Student: The target is a PilZ domain-containing protein from Rhodospirillales. How can a minibinder cover its greasy patches while accommodating the lysines and arginines beside them?

Target: MIKNLLDKLFGKKEIRREGREFGVIGTVAVNNIDYSLDNWSSSGYAITGYDGPLRRGDHVDIHFRLELDGGALEFDCKSIIVRIEPDKETMAGVFVEMSPETRILIANYFDS

Starting binder: QRKKYRELVFELESKEEAEEIIEELLELAEEEPIEVNGKYYFDFEAEDADYFITADKEPVDDPDYGPSAYLVEILKREN

Predicted structure:
């Protein structure tokens, strides 16, 4: 069923994914508990080691911190959970209601 | 050993095609998708893999794809 839709998509031009960053050192605090950042983009993030009670569709306030050579990229943001993989202890969320200041901060990071 | 994700992104040709893809995904979905920031987030469990599919409901302005692009992203996690 889903396979027929996937076959339709695979007949299309695949494009290179850009704007998502892996292999980083950082954390996302969820309900004041720090989790390791696995990857992120201007629209969202994924963490590892997540065994908490949140589920898909839940709203949560997060604190994002990415370690840089000369400091950190850090901000608070609201998030909605879009993926939970309990067997891998993975959670992914998207940023919502992001302030214009934070949006500019992230845009400058990816443009640098 | 840790399973690897395969991540594929496809650019759709039109808003109409994006609507068709989303309608098909909605018919196939067993769980309600998450709708946020102009996108739908679908989670499918199949025999061969789990598929996490993001589909643009509203166009994005992306420097690599041009203005008003509609994307479908597939994250495949093999069982």
């Amino acid at each position: 069923m889903i396979k027929n839709l996937l076959d339709k998509l695979f007949g299309k031009k695949e494009i290179r994914r850009e704007g998502r960053e892996f292999g980083v050192i950082g954390t996302v605090a969820v309900n004041n508990i720090d989790y390791s950042l696995d990857n992120w983009s201007s629209s969202g993030y994924a963490i590892t080691g997540y065994d908490g009670p949140l589920r898909r569709g839940d709203h949560v306030d997060i604190h994002f911190r990415l370690e840089l050579d000369g400091g950190a990229l850090e901000f608070d943001c609201k998030s909605i959970i879009v993926r939970i993989e309990p067997d891998k202890e993975t959670m992914a969320g998207v940023f919502v209601e992001m302030s214009p200041e934070t949006r500019i901060l992230i845009a400058n990071y990816f443009d640098s | 050993q840790r399973k690897k994700y395969r991540e594929l992104v496809f650019e759709l040709e039109s808003k109409e095609e994006a609507e068709e893809i989303i309608e098909e995904l909605l018919e196939l979905a067993e769980e309600e998708p998450i709708e946020v920031n102009g996108k739908y987030y679908f989670d499918f469990e199949a025999e061969d893999a789990d598929y996490f599919i993001t589909a643009d409901k509203e166009p994005v302005d992306d420097p690599d794809y041009g203005p008003s692009a509609y994307l479908v992203e597939i994250l495949k996690r093999e069982n």

Tutor: It has to match both shape and charge. Every structure and outcome here is computed, not measured.

Student: Does F10Q/V36F make this a better binder?

Tutor: No, a worse one, by prediction. The binder's Phe10 rests against the target's Leu9, Phe10, Lys12 and Glu14, whereas glutamine only grazes that region. Phe36 keeps the target's Ile80 but trades Val94 for Val96. Losing an aromatic face or adding bulk could each be responsible.

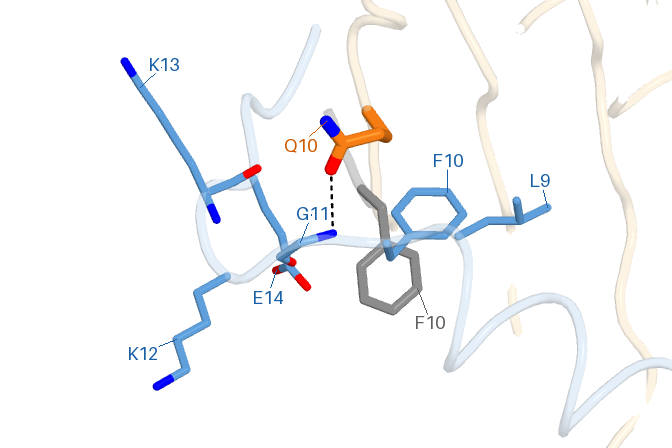
F10Q near the target's Leu9, Phe10, Lys12 and Glu14, with the old side chain gray, the new one orange and target residues blue. Dashes in these pictures mark polar contacts in a single prediction; the discussion ignores those that don't recur across predictions.

Student: Does E7W/I34F/V36E weaken the interaction?

Tutor: Yes, the predicted interaction is far weaker, with no reliable pose. The binder's Glu7 has no steady partner, but Ile34 lies against the target's Arg56 and Gly57, and Val36 against Ile80 and Val94. Putting a charge on that last, nonpolar pair is one plausible cost.

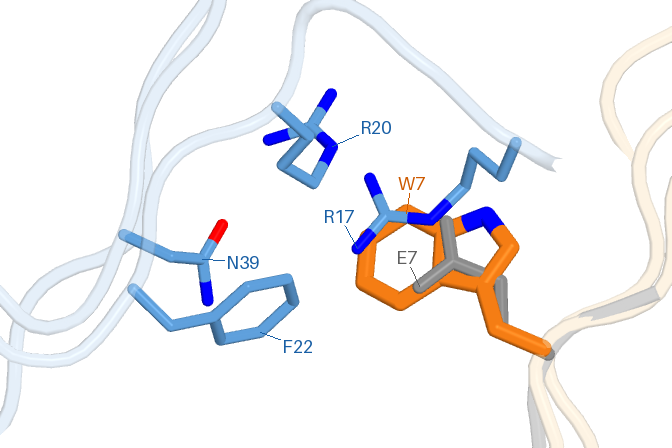
E7W, laid onto the earlier pose, near the target's Arg17, Arg20 and Phe22.

Student: Does E7V/L28W/I53L hurt binding?

Tutor: Yes, predicted binding suffers badly, and the placement becomes uncertain. The binder's Leu28 covers the target's Met1, Ile2 and Leu5, and Ile53 also meets Ile2. Tryptophan may be too bulky for that helical patch.

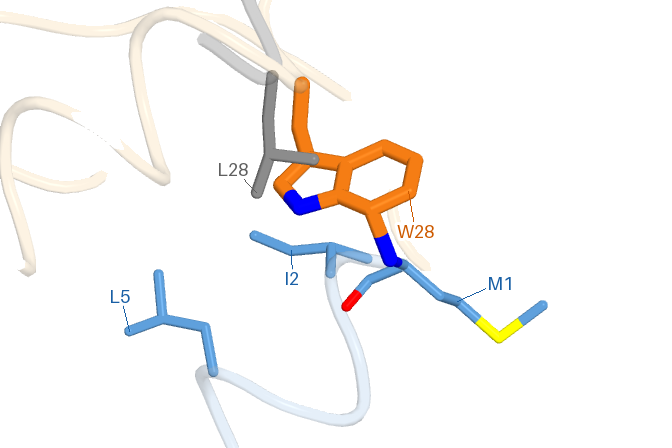
L28W beside the target's Met1, Ile2 and Leu5.

Student: Is the binder better with Y51N/V72E?

Tutor: No, it is predicted to be far worse, without a dependable pose. The binder's Tyr51 leans on the target's Leu6, and Val72 brushes Leu9. Polar replacements probably suit these leucines poorly, and may also destabilize the binder's strands.

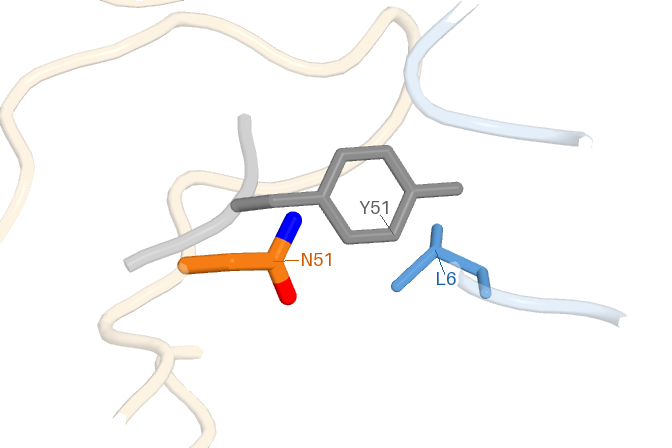
Y51N, laid onto the earlier pose, beside the target's Leu6.

Student: Does E24D/E31T/V36F loosen the interaction?

Tutor: Yes, the modelled interaction weakens. The binder's Asp24 preserves the salt bridge to the target's Lys8, but Thr31 gives up the one to Arg56. Phe36 again leaves the target's Val94, and the pose shifts. Both Phe36 candidates lose the hydrogen bond from the binder's Asn37 to the target's Phe95 backbone, suggesting the ring displaces that loop.

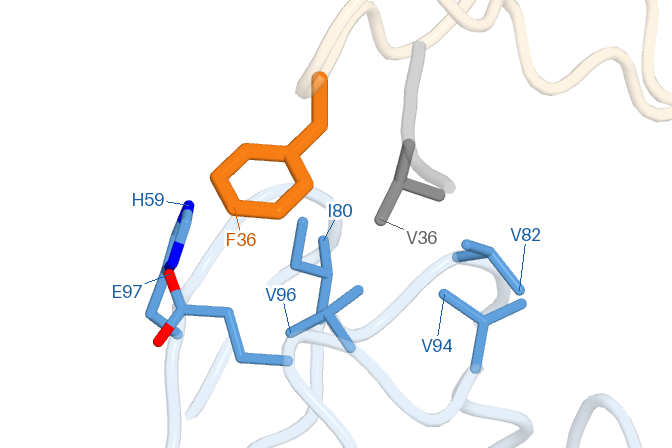
V36F among the target's His59, Ile80, Val94, Val96 and Glu97.

Student: Does binding suffer with L28M/V36D/F44D?

Tutor: Yes, severely in the prediction, which finds no convincing pose. Aspartates replace the binder's Val36, on the target's Ile80 and Val94, and Phe44, on Ile2. Stripping water from carboxylates is expensive, which may matter more than the milder methionine swap.

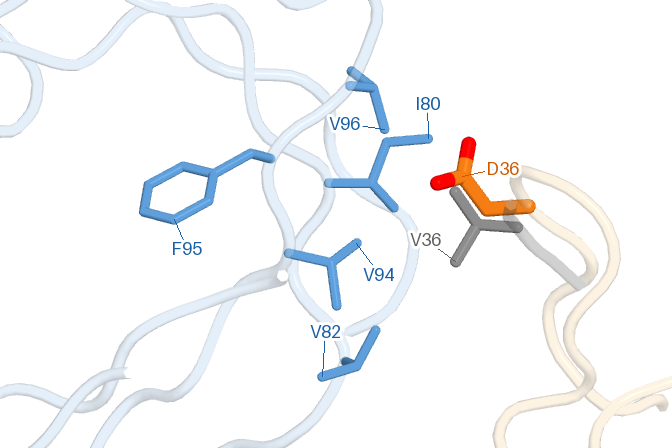
V36D, laid onto the earlier pose, near the target's Ile80, Val82 and Val94.

Student: Does F52L/E73M improve the binder?

Tutor: No, it is predicted to be much worse, with no trustworthy placement. The binder's Phe52 lies against the target's Arg83 and Glu85, while Glu73 skims Arg17. The swaps remove a ring and a negative charge, both good company for arginine.

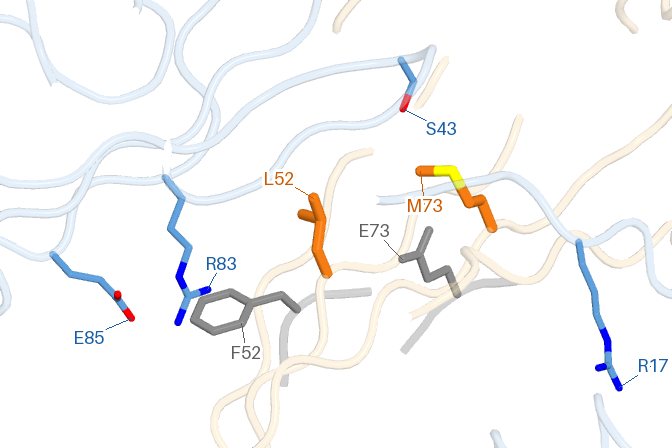
F52L/E73M near the target's Arg17, Arg83 and Glu85.

Student: Is the interaction weaker with E17R/L28N/F42P?

Tutor: Yes, far weaker as computed, and the pose is unresolved. The binder's Glu17 pairs with the target's Lys12, which arginine would repel. Asn28 removes greasy cover from the target's first helix, and Pro42 could disrupt a binder strand. Any might contribute.

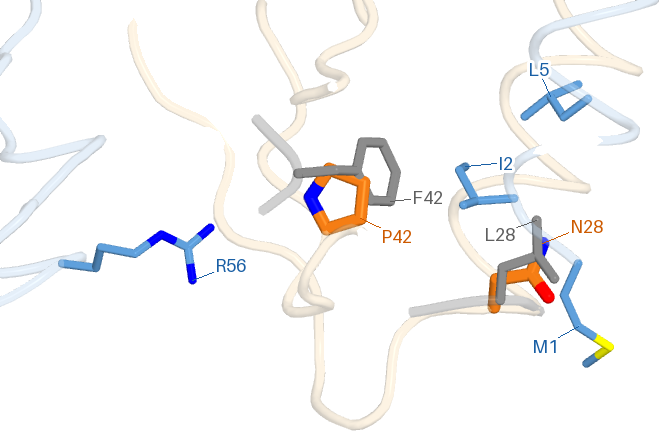
L28N/F42P, laid onto the earlier pose, near the target's Met1, Ile2, Leu5 and Arg56.

Student: Does V9E/E11K harm binding?

Tutor: No, it helps predicted binding, and this candidate becomes the running best. The binder's Val9 packs against the target's Ile15 and shares a backbone hydrogen bond with it. Glu9 only brushes Glu14, Ile15 and Arg16 of the target, and Lys11 loses Glu11's faint contacts. An unfavorable approach between the binder's Asp64 and the target's Glu18 disappears, but the contacts don't really explain the gain.

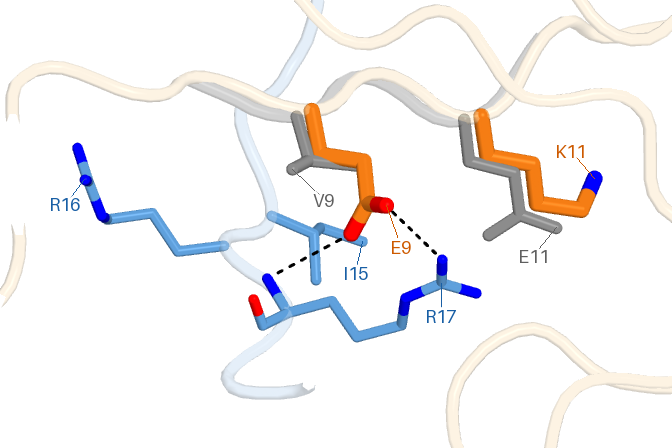
V9E/E11K near the target's Ile15, Arg16 and Arg17.

Student: Does Q1K/V72D/E78A make a better binder?

Tutor: No, a far worse one by prediction, lacking a credible pose. All three original residues touch the target only lightly. Position 72, near the target's Leu9, has now taken an acid in two failing candidates, so it may need to stay nonpolar.

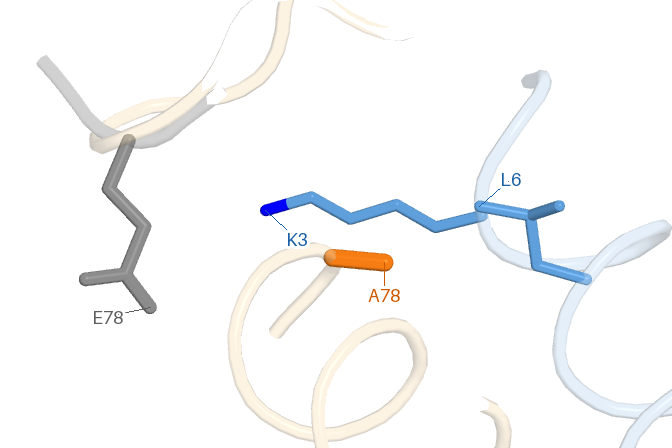
E78A, laid onto the earlier pose, with the target's Lys3 and Leu6.

Student: Does I34V/L71F weaken the interaction?

Tutor: No, the modelled interaction tightens, making this the running best. The binder's Val34 keeps the contacts with the target's Arg56 and Gly57. Leu71 has no steady partner, but Phe71 reaches the target's Ile15 and Arg17, and the binder's Glu9 gains the backbone bond to Ile15. The ring plausibly steadies this target loop, though neither swap appears alone.

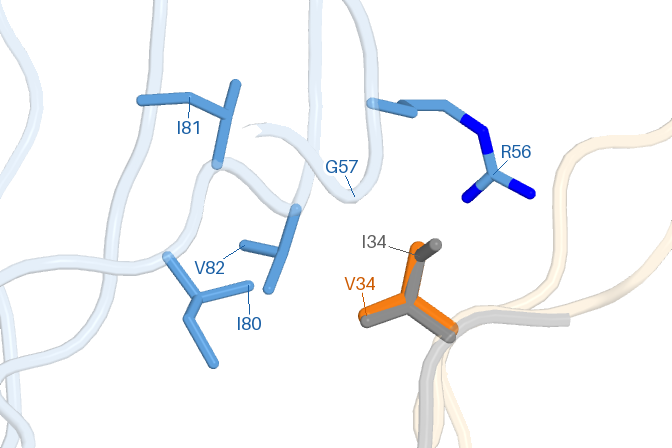
I34V near the target's Arg56, Gly57 and Val82.

Student: Does E9V/D43L hurt binding?

Tutor: Yes, it hurts predicted binding. In the running best, the binder's Glu9 forms a salt bridge with the target's Arg17. Valine keeps the packing and backbone bond but cannot pair charges, and the binder's Glu73 loses its own bridge to Arg17. Leu43 also drops Asp43's contact with the target's Arg56.

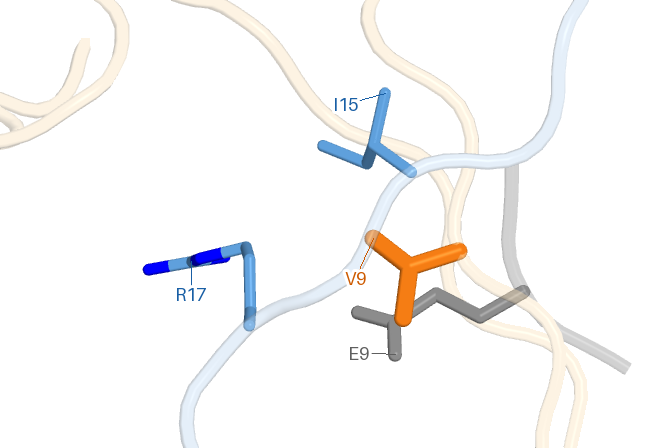
E9V beside the target's Ile15 and Arg17.

Student: Is the binder better with E9V/F52L?

Tutor: No, it is predicted to be worse. The bridge to the target's Arg17 goes again, and Leu52 keeps the target's Arg83 but loses Glu85. Two setbacks with Val9 suggest the charge matters, although each includes another swap.

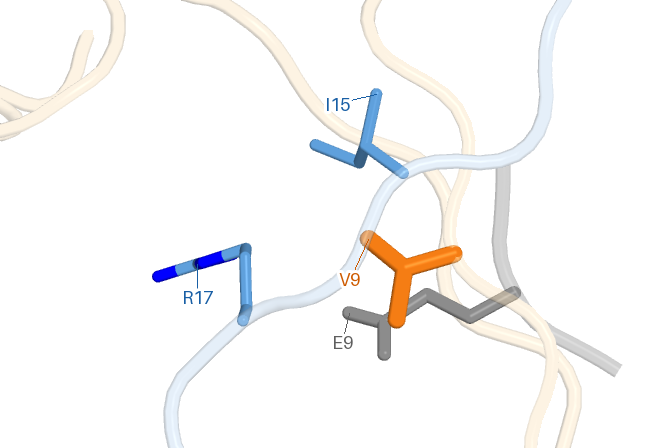
E9V with the target's Ile15 and Arg17.

Student: Does R2E/L8F/F10Y loosen the interaction?

Tutor: No, it tightens in the prediction, and this becomes the running best. The binder's position 2 has no steady contact either way. Phe8 stays on the target's Phe10 but leaves Glu14, and Tyr10 keeps all of phenylalanine's partners. Elsewhere, the binder's Tyr5 gains a hydrogen bond to the target's Asp38, and Glu7 one to the Arg20 backbone. The larger side chains may seat the strand better, but no single swap earns the credit.

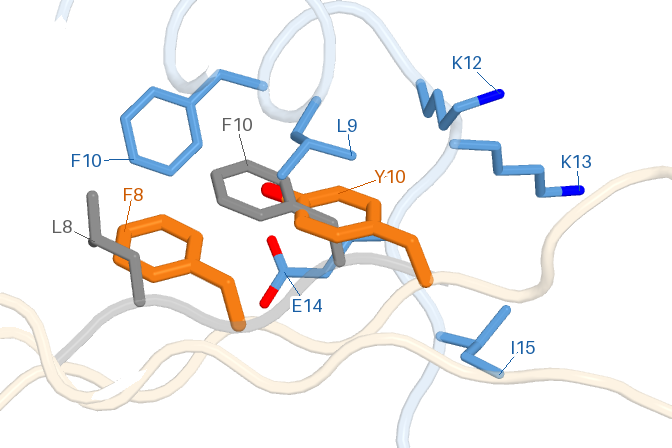
F10Y and L8F near the target's Leu9, Phe10, Lys12 and Glu14.

Student: Does binding suffer with E9N/Y51M/I74E?

Tutor: Yes, predicted binding falls sharply. The binder's Asn9 holds the target's Ile15 but loses Arg17, while Met51 still meets Leu6. Glu74 abandons Ile74's packing against the target's Leu9 and Phe10. A charge pair and a hydrophobic contact vanish together, probably compounding the damage.

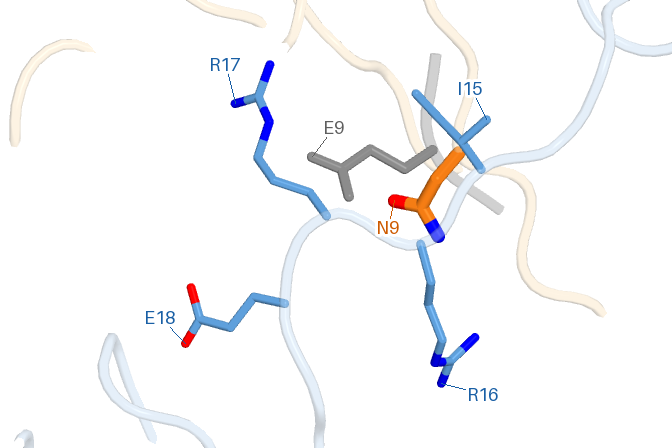
E9N near the target's Ile15, Arg16 and Arg17.

Student: Does E7Y/L28V improve the binder?

Tutor: No, it is predicted to be worse. The binder's Glu7 now has a salt bridge to the target's Arg16 and a hydrogen bond to the Arg20 backbone, while tyrosine merely rests against Arg16. The shorter Val28 keeps the target's Met1 and Ile2 but misses Leu5. Either loss could matter.

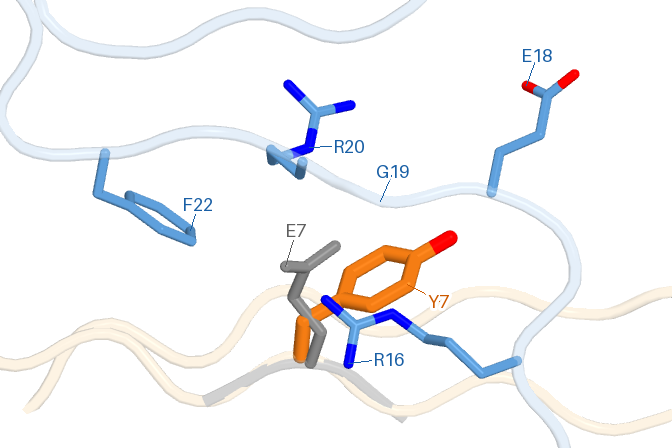
E7Y near the target's Arg16, Arg20 and Phe22.

Student: Which design is best overall?

Tutor: The one carrying R2E/L8F/V9E/F10Y/E11K/I34V/L71F. It is predicted to bind far better than the start, with a confidently modelled interface.

Its sequence: QEKKYREFEYKLESKEEAEEIIEELLELAEEEPVEVNGKYYFDFEAEDADYFITADKEPVDDPDYGPSAYFVEILKREN

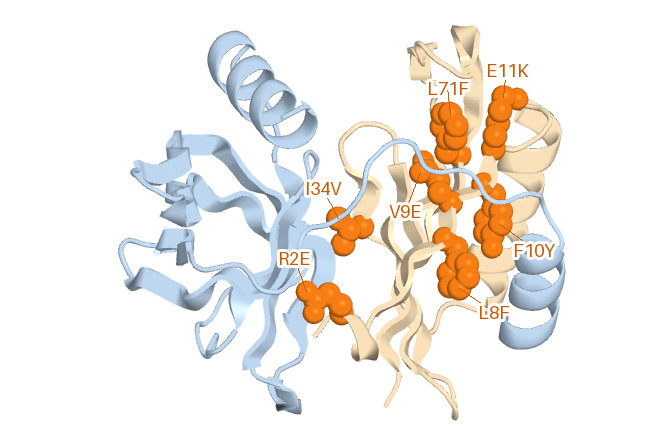
The final complex, target pale blue and binder pale orange, with side chains that differ from the start as orange spheres.

Student: So what does this target want from a binder?

Tutor: The predictions favor nonpolar cover for the target's first helix, from the binder's Phe8, Tyr10, Leu25, Leu28, Phe44, Tyr51 and Ile74. On the target's strands, they favor compact Val34 and Val36 against Ile80, Val82 and Val94, and the binder's Phe52 against Arg83.

The target's loop around Ile15 and Arg17 suits a backbone hydrogen bond at binder position 9 and rings at 65 and 71. Binder acids meet the surrounding positive charges: Glu9, Asp62 and Glu73 at Arg17, Glu7 at Arg16, Glu17 at Lys12, Glu24 at Lys8 and Glu31 at Arg56.

The predictions disfavor acids at binder positions 36, 44, 72 and 74, a bulky ring at 36, replacing Leu28, and giving up the ring at 10 or 52. Since every candidate combines swaps, these preferences remain inferences.